User: The target is the glycine betaine/L-proline ABC transporter ATPase subunit from Enterobacteriaceae, possibly just one domain of it.

Target sequence: MQAGDVTDQQPTITVQRSTPLQEAFATMDDNDMRSVTVVDEDGKPLGFVKRREARGATGRCEEMLHTFKVTGKAEENLRVVLSKLYEHNTVWMPIVDEEGRYSGEISQDYIADYLSSGRTRRRLNP

Starting minibinder: QDEDDIEFFEYLVEIIFEFLEDGLDKRFIMSFMKKVVKKYAKRGGLNPKLKKKILKALQEVIDENQ

Folding the sequences together gives this model.
């Protein structure tokens, strides 16, 4: 099982580096998100903005970026993903495709949801 | 059904062994497994007594294979 199997089941919502912080806040508020990933023109993740900090803020998202502690790849095994989350003391991280484009986020909770479904559509992977 | 619950338990044990081989902290592994079991139970799986027995068995597997 790979990170991409989990991220494919989640909506992907991002904002651009030039997006006004008030617009990013509205996006997070409308979607009940605590943070939102900020991408560049090529769709590559630059960092994220927190909802609380974007509230009433002026300027663009690139001015209030938080950096990711760690990034995962869609082809990485879920065990590797969990190890990364643990080792970097973070609850979530962005997932990128082969071109480095943001393809979603993953968390312990999303992985637990996936595993608890009891459904495997593929053969057991080593 | 009972067969699904057994398969689920065996699947979690496999994951535990892989986590231990990777050197993940035992407390982290157990905490994560509790989360998975709780979500599985909410989907109409385990009764509370069976849930408790499964969690205890998972903890024992983790403790015995350090």
């Amino acid at each position: 099982m790979q990170a991409g199997d989990v991220t494919d089941q989640q909506p992907t919502i991002t904002v651009q580096r030039s997006t006004p912080l008030q617009e990013a806040f509205a996006t997070m508020d409308d979607n009940d998100m605590r943070s939102v990933t900020v991408v560049d023109e090529d769709g590559k993740p630059l960092g994220f903005v927190k909802r609380r900090e974007a509230r009433g803020a002026t300027g663009r998202c690139e001015e209030m970026l938080h950096t990711f502690k760690v990034t995962g790849k869609a082809e990485e095994n879920l065990r590797v993903v969990l190890s990364k989350l643990y080792e970097h003391n973070t609850v979530w991280m962005p997932i990128v495709d082969e071109e480095g484009r943001y393809s979603g986020e993953i968390s312990q909770d999303y992985i637990a949801d996936y595993l608890s479904s009891g459904r495997t559509r593929r053969r057991l992977n080593p | 059904q009972d067969e699904d619950d057994i398969e689920f338990f065996e699947y979690l044990v496999e994951i535990i062994f892989e986590f231990l081989e990777d050197g993940l902290d035992k407390r982290f592994i157990m905490s994560f497994m509790k989360k998975v079991v709780k979500k599985y139970a909410k989907r109409g799986g385990l009764n509370p007594k069976l849930k408790k027995k499964i969690l205890k068995a998972l903890q024992e597997v983790i403790d015995e294979n350090q």

Model: The structures and binding outcomes here are all predictions, with no measured affinities behind them.

User: What do Phe32→Met and Lys39→Leu, both in the binder's second helix, do?

Model: Predicted binding is reduced. Met32 keeps most of the phenylalanine's contacts and adds the target's Gln108, but loses Leu115. Leu39 still lies against the target's Ala112 and Asp113 but, being uncharged, gives up the lysine's salt bridges to Asp109 and Asp113. Either loss could matter, and the starting sequence remains the working design.

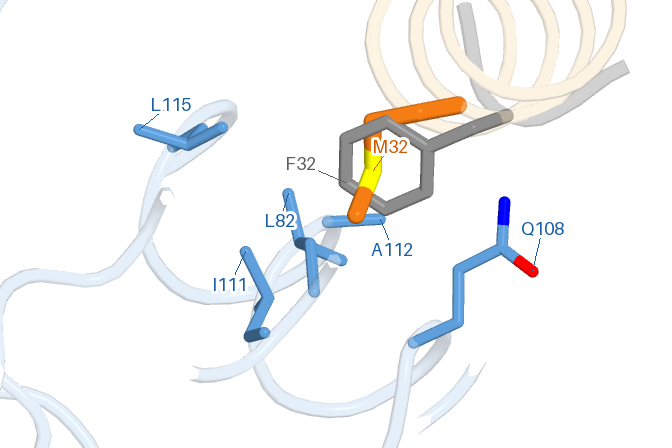
Phe32→Met near the target's Leu82, Ile111 and Leu115, with the old side chain gray, the new one orange and target residues blue. Here and below, any dashes link polar atoms that lie close in one sampled model; the discussion ignores those that don't recur across predictions.

User: How about Glu18→Tyr in the first helix and Val36→Lys in the second?

Model: They are predicted to weaken binding sharply, leaving no reliable pose. In the working design, Glu18 pairs with the target's Arg79, and Val36 nestles against Ala112, Leu115 and Ser116. Tyrosine cannot form that salt bridge, and a long, charged lysine probably fits the valine's site poorly.

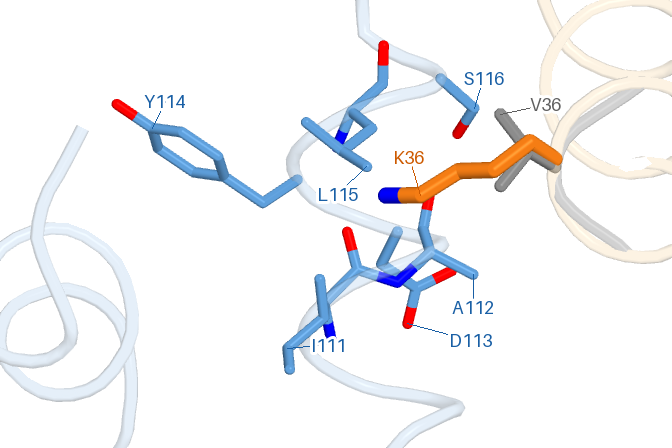
Val36→Lys laid onto the earlier pose, near the target's Ala112, Leu115 and Ser116.

User: And Asp22→Asn, Phe28→Tyr, Val36→Asn and Lys39→Arg together?

Model: Predicted binding is essentially unchanged, so the working design stays. The binder sits differently, however. Tyr28 leaves the target's Leu82 and Tyr86 and hydrogen-bonds to Asp109, Asn22 reaches the target's Leu115, and neither Asn36 nor Arg39 holds a steady contact. This says little about how these residues would fare in the original pose.

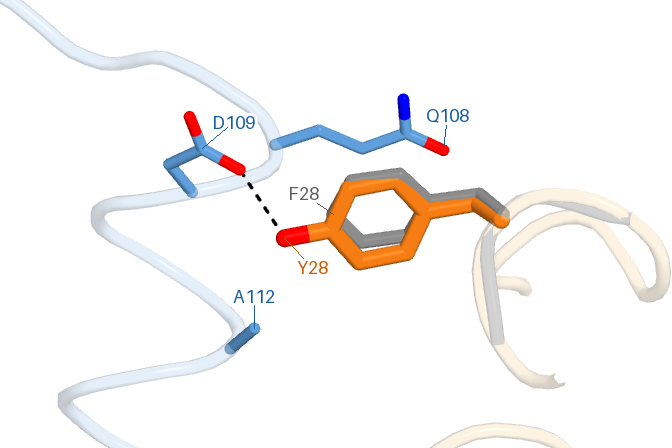
Phe28→Tyr by the target's Gln108, Asp109 and Ala112, with the old binder laid onto the new pose.

User: What happens with Glu14→Asp and Phe28→His?

Model: The pair is predicted to weaken binding. Binder position 14 has no lasting contact either way. Phe28 lies against the target's Leu82, Tyr86 and Gln108, whereas the smaller, more polar histidine keeps only Tyr86, adding a backbone hydrogen bond. The binder's Asp25 also loses Tyr86, so thinner packing in this setting is a plausible cause.

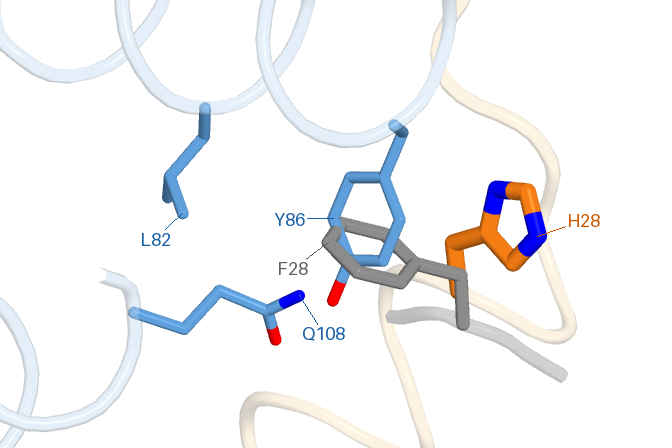
Phe28→His beside the target's Leu82, Tyr86 and Gln108.

User: What if Phe28→His comes with Ile15→Tyr, Glu18→Ala and Phe32→Ala?

Model: Predicted binding is greatly reduced, and no dependable pose emerges. Alanine at 32 removes a ring that covers the target's Leu82, Ile111, Ala112 and Leu115, and alanine at 18 removes the charge that pairs with Arg79. Tyr15 also puts a bulky ring where isoleucine meets the target's Leu115. The blame cannot be assigned to one edit.

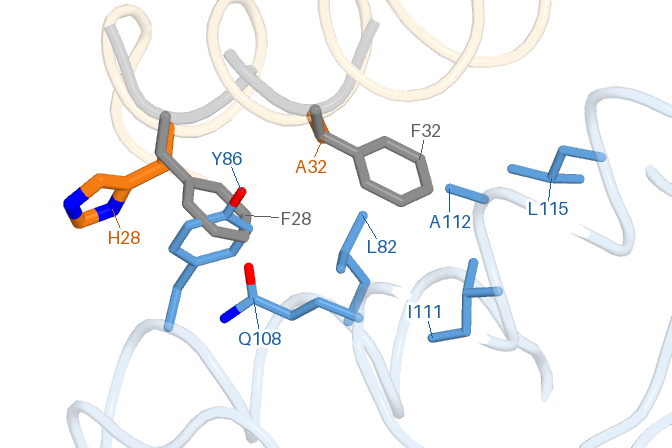
Phe32→Ala and Phe28→His near the target's Leu82, Tyr86, Ile111 and Leu115.

User: How does the design with Asp25→Trp and Lys39→Asn fare?

Model: Its predicted binding is much reduced, with no trustworthy pose. Asp25, in the loop between the binder's helices, rests on the target's Tyr86, where tryptophan may be too large. Asparagine is shorter than lysine and neutral, so it cannot replace the salt bridges to the target's Asp109 and Asp113.

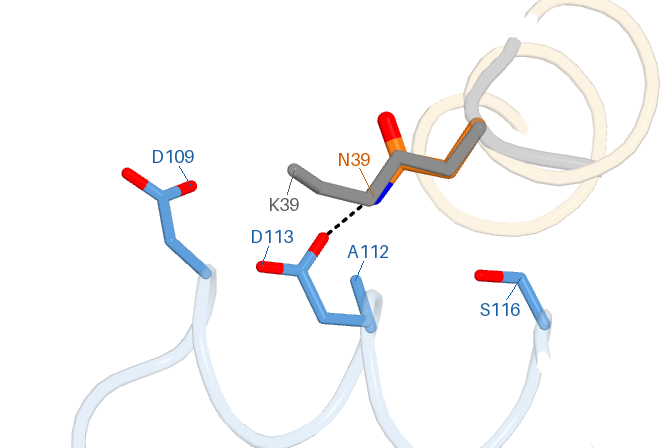
Lys39→Asn near the target's Asp109, Ala112 and Asp113.

User: What about Val36→Thr with Lys39→Arg?

Model: These are predicted to weaken binding, and the pose becomes uncertain. Threonine resembles valine in shape but brings a hydroxyl toward the target's Ala112 and Leu115. Arginine keeps the positive charge facing the target's aspartates, on a broader tip. Both edits are conservative, and the original contacts do not explain the decline.

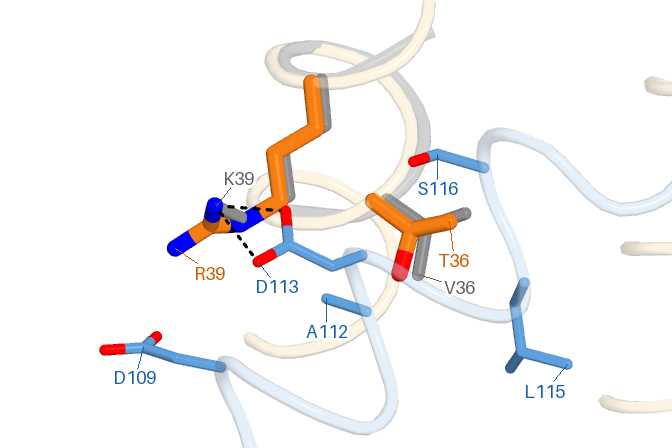
Lys39→Arg and Val36→Thr near the target's Asp109, Asp113, Leu115 and Ser116.

User: And Phe32→Trp with Arg43→Lys?

Model: Predicted binding is heavily reduced, without a convincing pose. Tryptophan may overfill the patch around the target's Leu82 and Ile111. Arg43, further along the second helix, forms a salt bridge with the target's Asp113 and hydrogen bonds to its backbone and to Ser116. Lysine keeps the charge but is less able to bridge several partners.

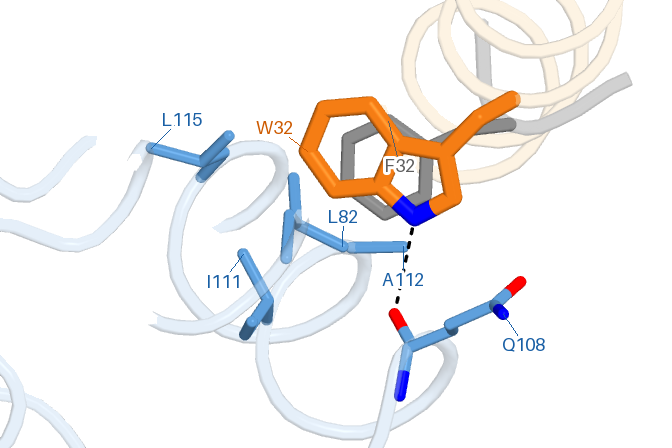
Phe32→Trp near the target's Leu82, Ile111, Ala112 and Leu115.

User: What comes of Tyr11→Phe and Lys35→Leu?

Model: Predicted binding is improved, and this becomes the working design. Without the hydroxyl, the first-helix ring at 11 keeps the target's Leu115 and trades Met1 for Thr120 and Leu124. Leu35 touches the target's Gln108 and Ala112 as the lysine does, while the binder's Lys39 adds packing against Asp109. Both edits make contact residues more hydrophobic, which probably suits these surfaces, though their shares cannot be separated.

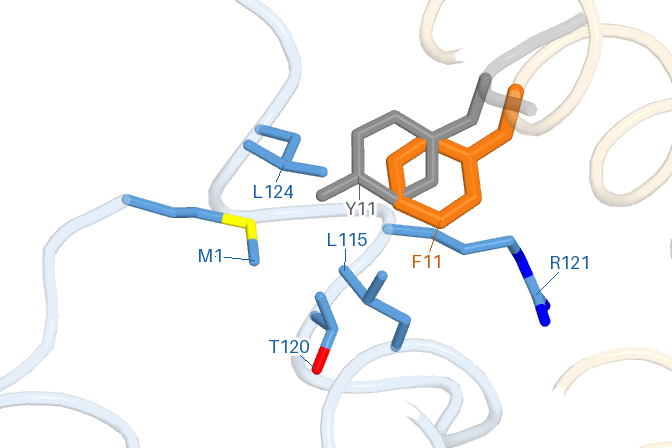
Tyr11→Phe among the target's Met1, Leu115, Thr120 and Leu124.

User: From there, what do Phe11→Tyr and Leu35→Phe do?

Model: They are predicted to weaken binding greatly. Tyr11 returns to the target's Met1 and loses Thr120, while Phe35 shifts from Gln108 to Asp109, keeping Ala112. An aromatic ring may sit awkwardly beside that carboxylate, but the restored hydroxyl could also contribute.

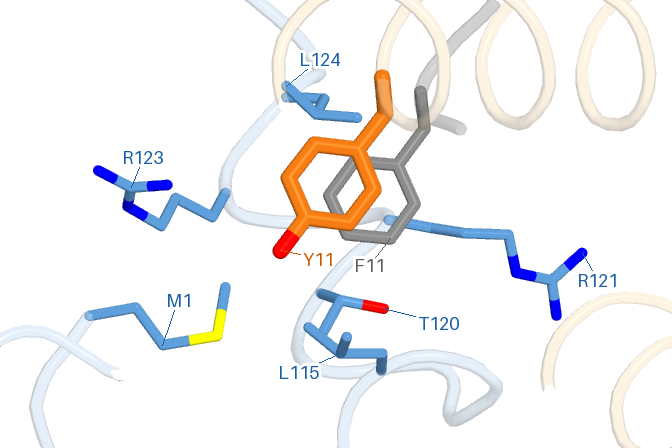
Phe11→Tyr among the target's Met1, Leu115, Thr120 and Leu124.

User: How about Asp22→Gln and Val36→Leu?

Model: There is a large reduction in predicted binding. Gln22, at the end of the first helix, still touches the target's Arg79 but loses the salt bridge that the aspartate makes in the working design. Leu36 loses the target's Ser116. The binder's Ile15 also comes off Leu115, and Arg43 loses its hydrogen bond to the Asp113 backbone, suggesting that the larger leucine nudges the helices away.

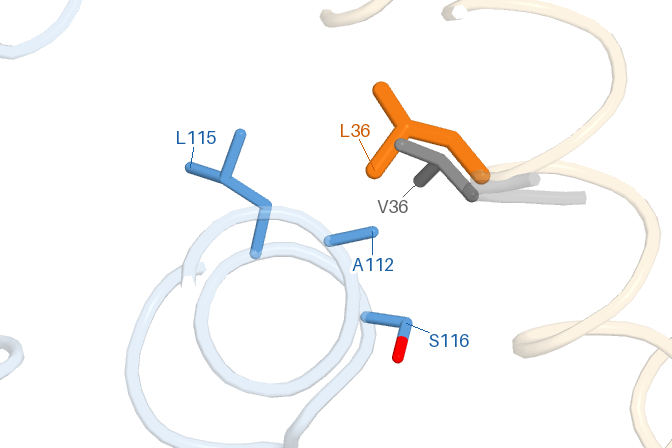
Val36→Leu against the target's Ala112, Leu115 and Ser116.

User: What is the effect of Asp4→Gln and Phe28→Thr?

Model: Predicted binding is reduced. Position 4, near the binder's N-terminus, only grazes the target in either form. Thr28 keeps the target's Tyr86 but no longer reaches Leu82 or Gln108. As with histidine earlier, shrinking this side chain with nothing to compensate seems the likelier cause.

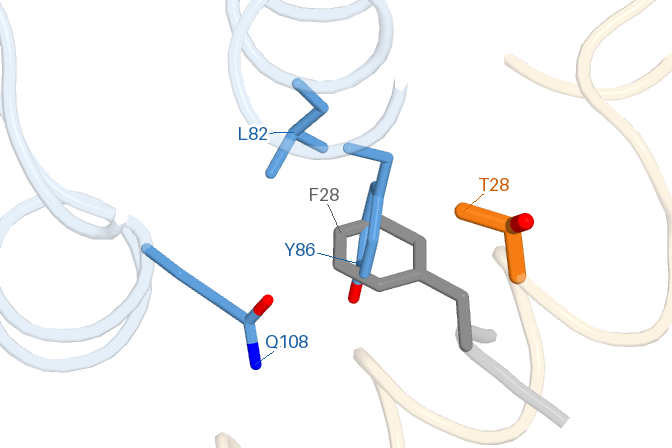
Phe28→Thr beside the target's Leu82, Tyr86 and Gln108.

User: And Phe19→Asp with Arg43→Tyr?

Model: This design is predicted to weaken binding severely, and its placement is unresolved. Phe19, in the first helix, lies on the target's Arg79 and Leu82, so aspartate would put a charge beside a hydrophobic leucine. Tyr43 cannot reproduce the arginine's salt bridge to the target's Asp113. Both ends of the interface are disturbed at once.

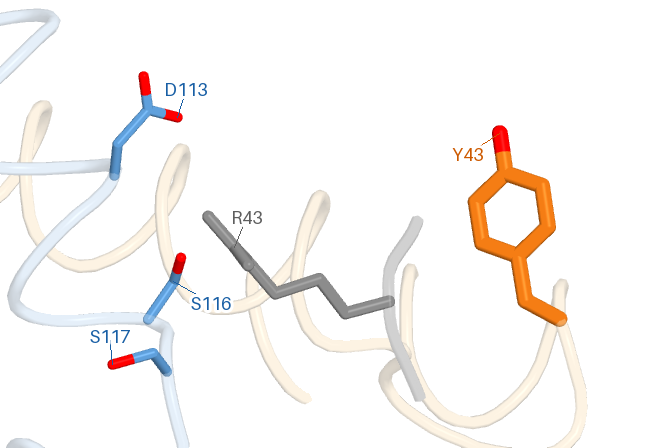
Arg43→Tyr laid onto the earlier pose, near the target's Asp113, Ser116 and Ser117.

User: What do Asp5→Asn, Asp22→Gly, Leu24→Met and Phe28→His do together?

Model: They are predicted to strengthen binding, and all are carried into the working design. In the loop, Leu24 only brushes the target, whereas the flexible Met24 settles against its Arg79, Leu82 and Tyr86. Gly22 replaces a salt bridge to Arg79 with a backbone hydrogen bond. His28 touches only the target's Tyr86, which now also meets the binder's Ser31 and Phe32. Asn5 makes no steady contact.

The improvement in predicted binding comes despite the further loss of salt bridges from the binder's Glu18 and Arg43. Methionine may cover the part of the target's Leu82 that histidine leaves open, which would explain why His28 fares differently here, but no design isolates that effect.

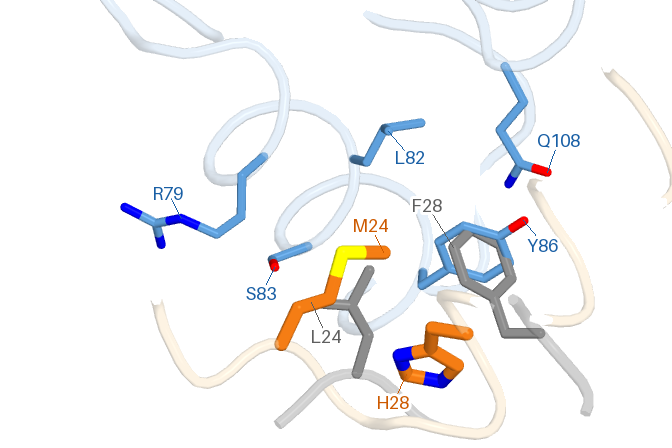
Leu24→Met and Phe28→His around the target's Arg79, Leu82 and Tyr86.

User: What about Glu18→Pro and Leu35→Met on that design?

Model: Predicted binding is reduced. Met35 keeps the leucine's contacts with the target's Gln108 and Ala112, and position 18 has little contact before or after. Proline tends to distort a helix, though, and the nearby Gly22 and Met24 both lose the target's Arg79, while Ser31 loses Tyr86. The binder's Arg43 regains its salt bridge to Asp113, apparently without making up the difference.

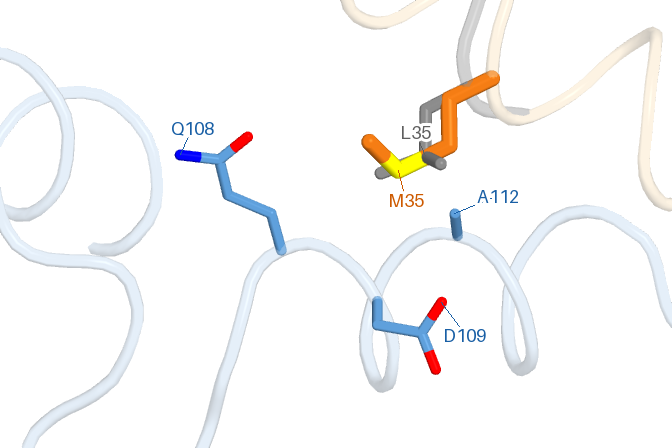
Leu35→Met beside the target's Gln108, Asp109 and Ala112.

User: How do Phe8→Gln and Phe32→Ile fare?

Model: Predicted binding is improved, making this the working design. Phe8, early in the first helix, barely reaches the target, whereas Gln8 hydrogen-bonds to the backbone of its Leu115. Ile32 keeps the target's Leu82 and the backbone hydrogen bond to Tyr86, but gives up packing on Tyr86, Ile111, Ala112 and Leu115. The binder's Ile15 gains Met1. The new hydrogen bond may be what helps, since the contacts alone show no advantage for isoleucine.

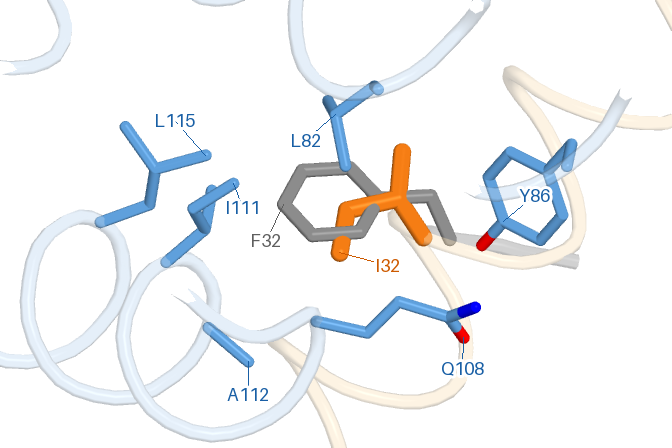
Phe32→Ile near the target's Leu82, Tyr86, Ile111 and Leu115.

User: And Phe11→Tyr, Leu12→Val, Leu35→Phe and Arg43→Leu?

Model: Together they are predicted to weaken binding drastically, with no settled pose. Tyr11 and Phe35 repeat a pairing that is already unfavorable in an earlier design. Leu43 cannot make the arginine's hydrogen bonds to the target's Ser116. Leu12 hardly meets the target, though valine is less suited to a helix.

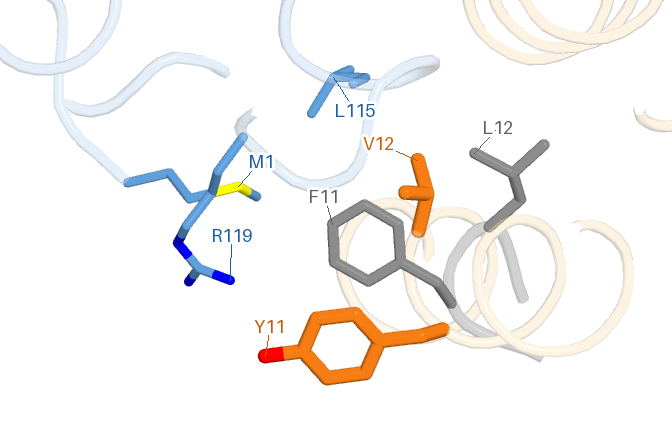
Phe11→Tyr and Leu12→Val laid onto the earlier pose, near the target's Met1, Leu115 and Arg119.

User: What happens with Ile15→Asn and Lys39→Arg?

Model: Predicted binding is strongly reduced. Arg39 keeps the lysine's salt bridges to the target's Asp109 and Asp113. The polar Asn15 stays on the target's Leu115 but loses Met1, and the hydrogen bonds from the binder's Gln8 and Gly22 disappear. That points toward a loosened first helix, although arginine is not cleared.

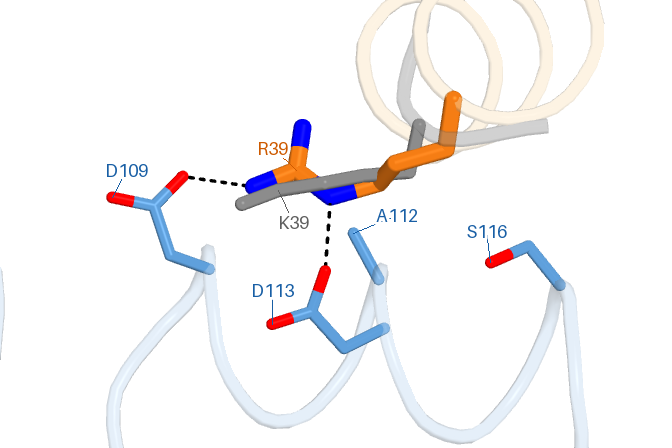
Lys39→Arg by the target's Asp109, Ala112 and Asp113.

User: What about Ile15→Leu and Val36→Thr?

Model: Predicted binding is about unchanged, and the working design stays. Leu15 preserves the hydrophobic contacts with the target's Met1 and Leu115. Thr36 keeps the target's Leu115 and Ser116 but loses Ala112, which the binder's Ile32 picks up along with Ile111, while Phe11 gains Met1. Side chains of similar size appear to be tolerated in this combination.

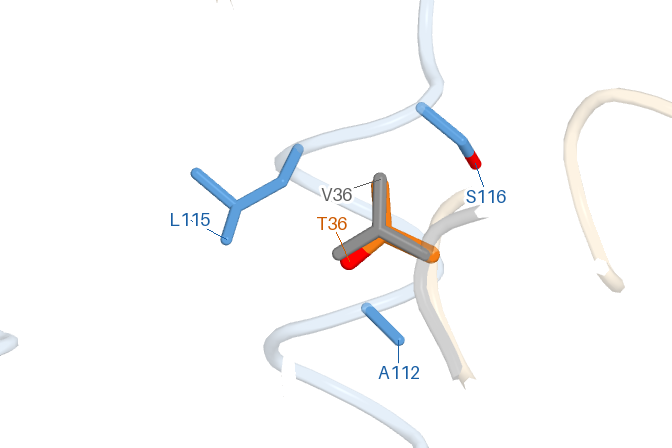
Val36→Thr against the target's Ala112, Leu115 and Ser116.

User: Which design is best overall, and what does this target want from a binder?

Model: The best is the working design, which carries Asp5→Asn, Phe8→Gln, Tyr11→Phe, Asp22→Gly, Leu24→Met, Phe28→His, Phe32→Ile and Lys35→Leu. Its predicted binding is greatly improved over the start, and its modelled interface is confident.

Final sequence: QDEDNIEQFEFLVEIIFEFLEGGMDKRHIMSIMKLVVKKYAKRGGLNPKLKKKILKALQEVIDENQ

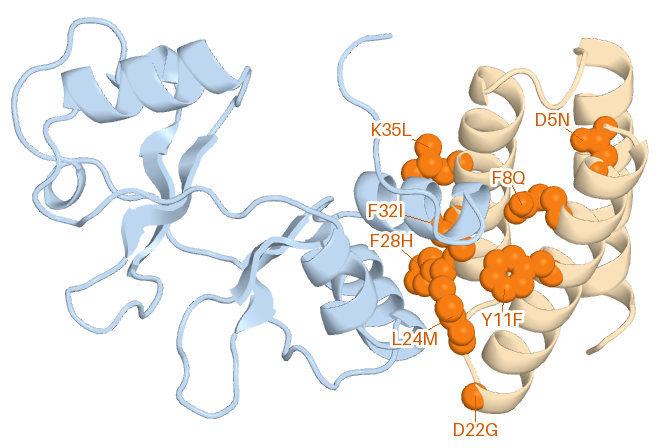
The whole final complex, with the target pale blue, the binder pale orange and side chains that differ from the start as orange spheres.

The predictions favor a hydrophobic center of well-matched side chains. Around the target's Leu115, that means binder Phe11, isoleucine or leucine at 15, and a compact residue such as valine at 36, with Leu35 nearby on Ala112. The target's Arg79, Leu82 and Tyr86 are covered by binder Phe19, Met24 and Ile32, supported by Gly22, Ser31 and His28. That histidine is favored only together with the edits around the loop.

At the edges, the predictions favor polar partners: binder Gln8 for the backbone of the target's Leu115, Lys39 for Asp109 and Asp113, and Arg43 for Ser116.

Because the edits come in groups, the cautions are inferences. In this pose, the predictions argue against a polar residue at binder position 15, charge at 19 or 36, proline at 18, alanine at 32, extra bulk such as Trp32, Phe35 or Leu36, and giving up the positive side chains at 39 and 43.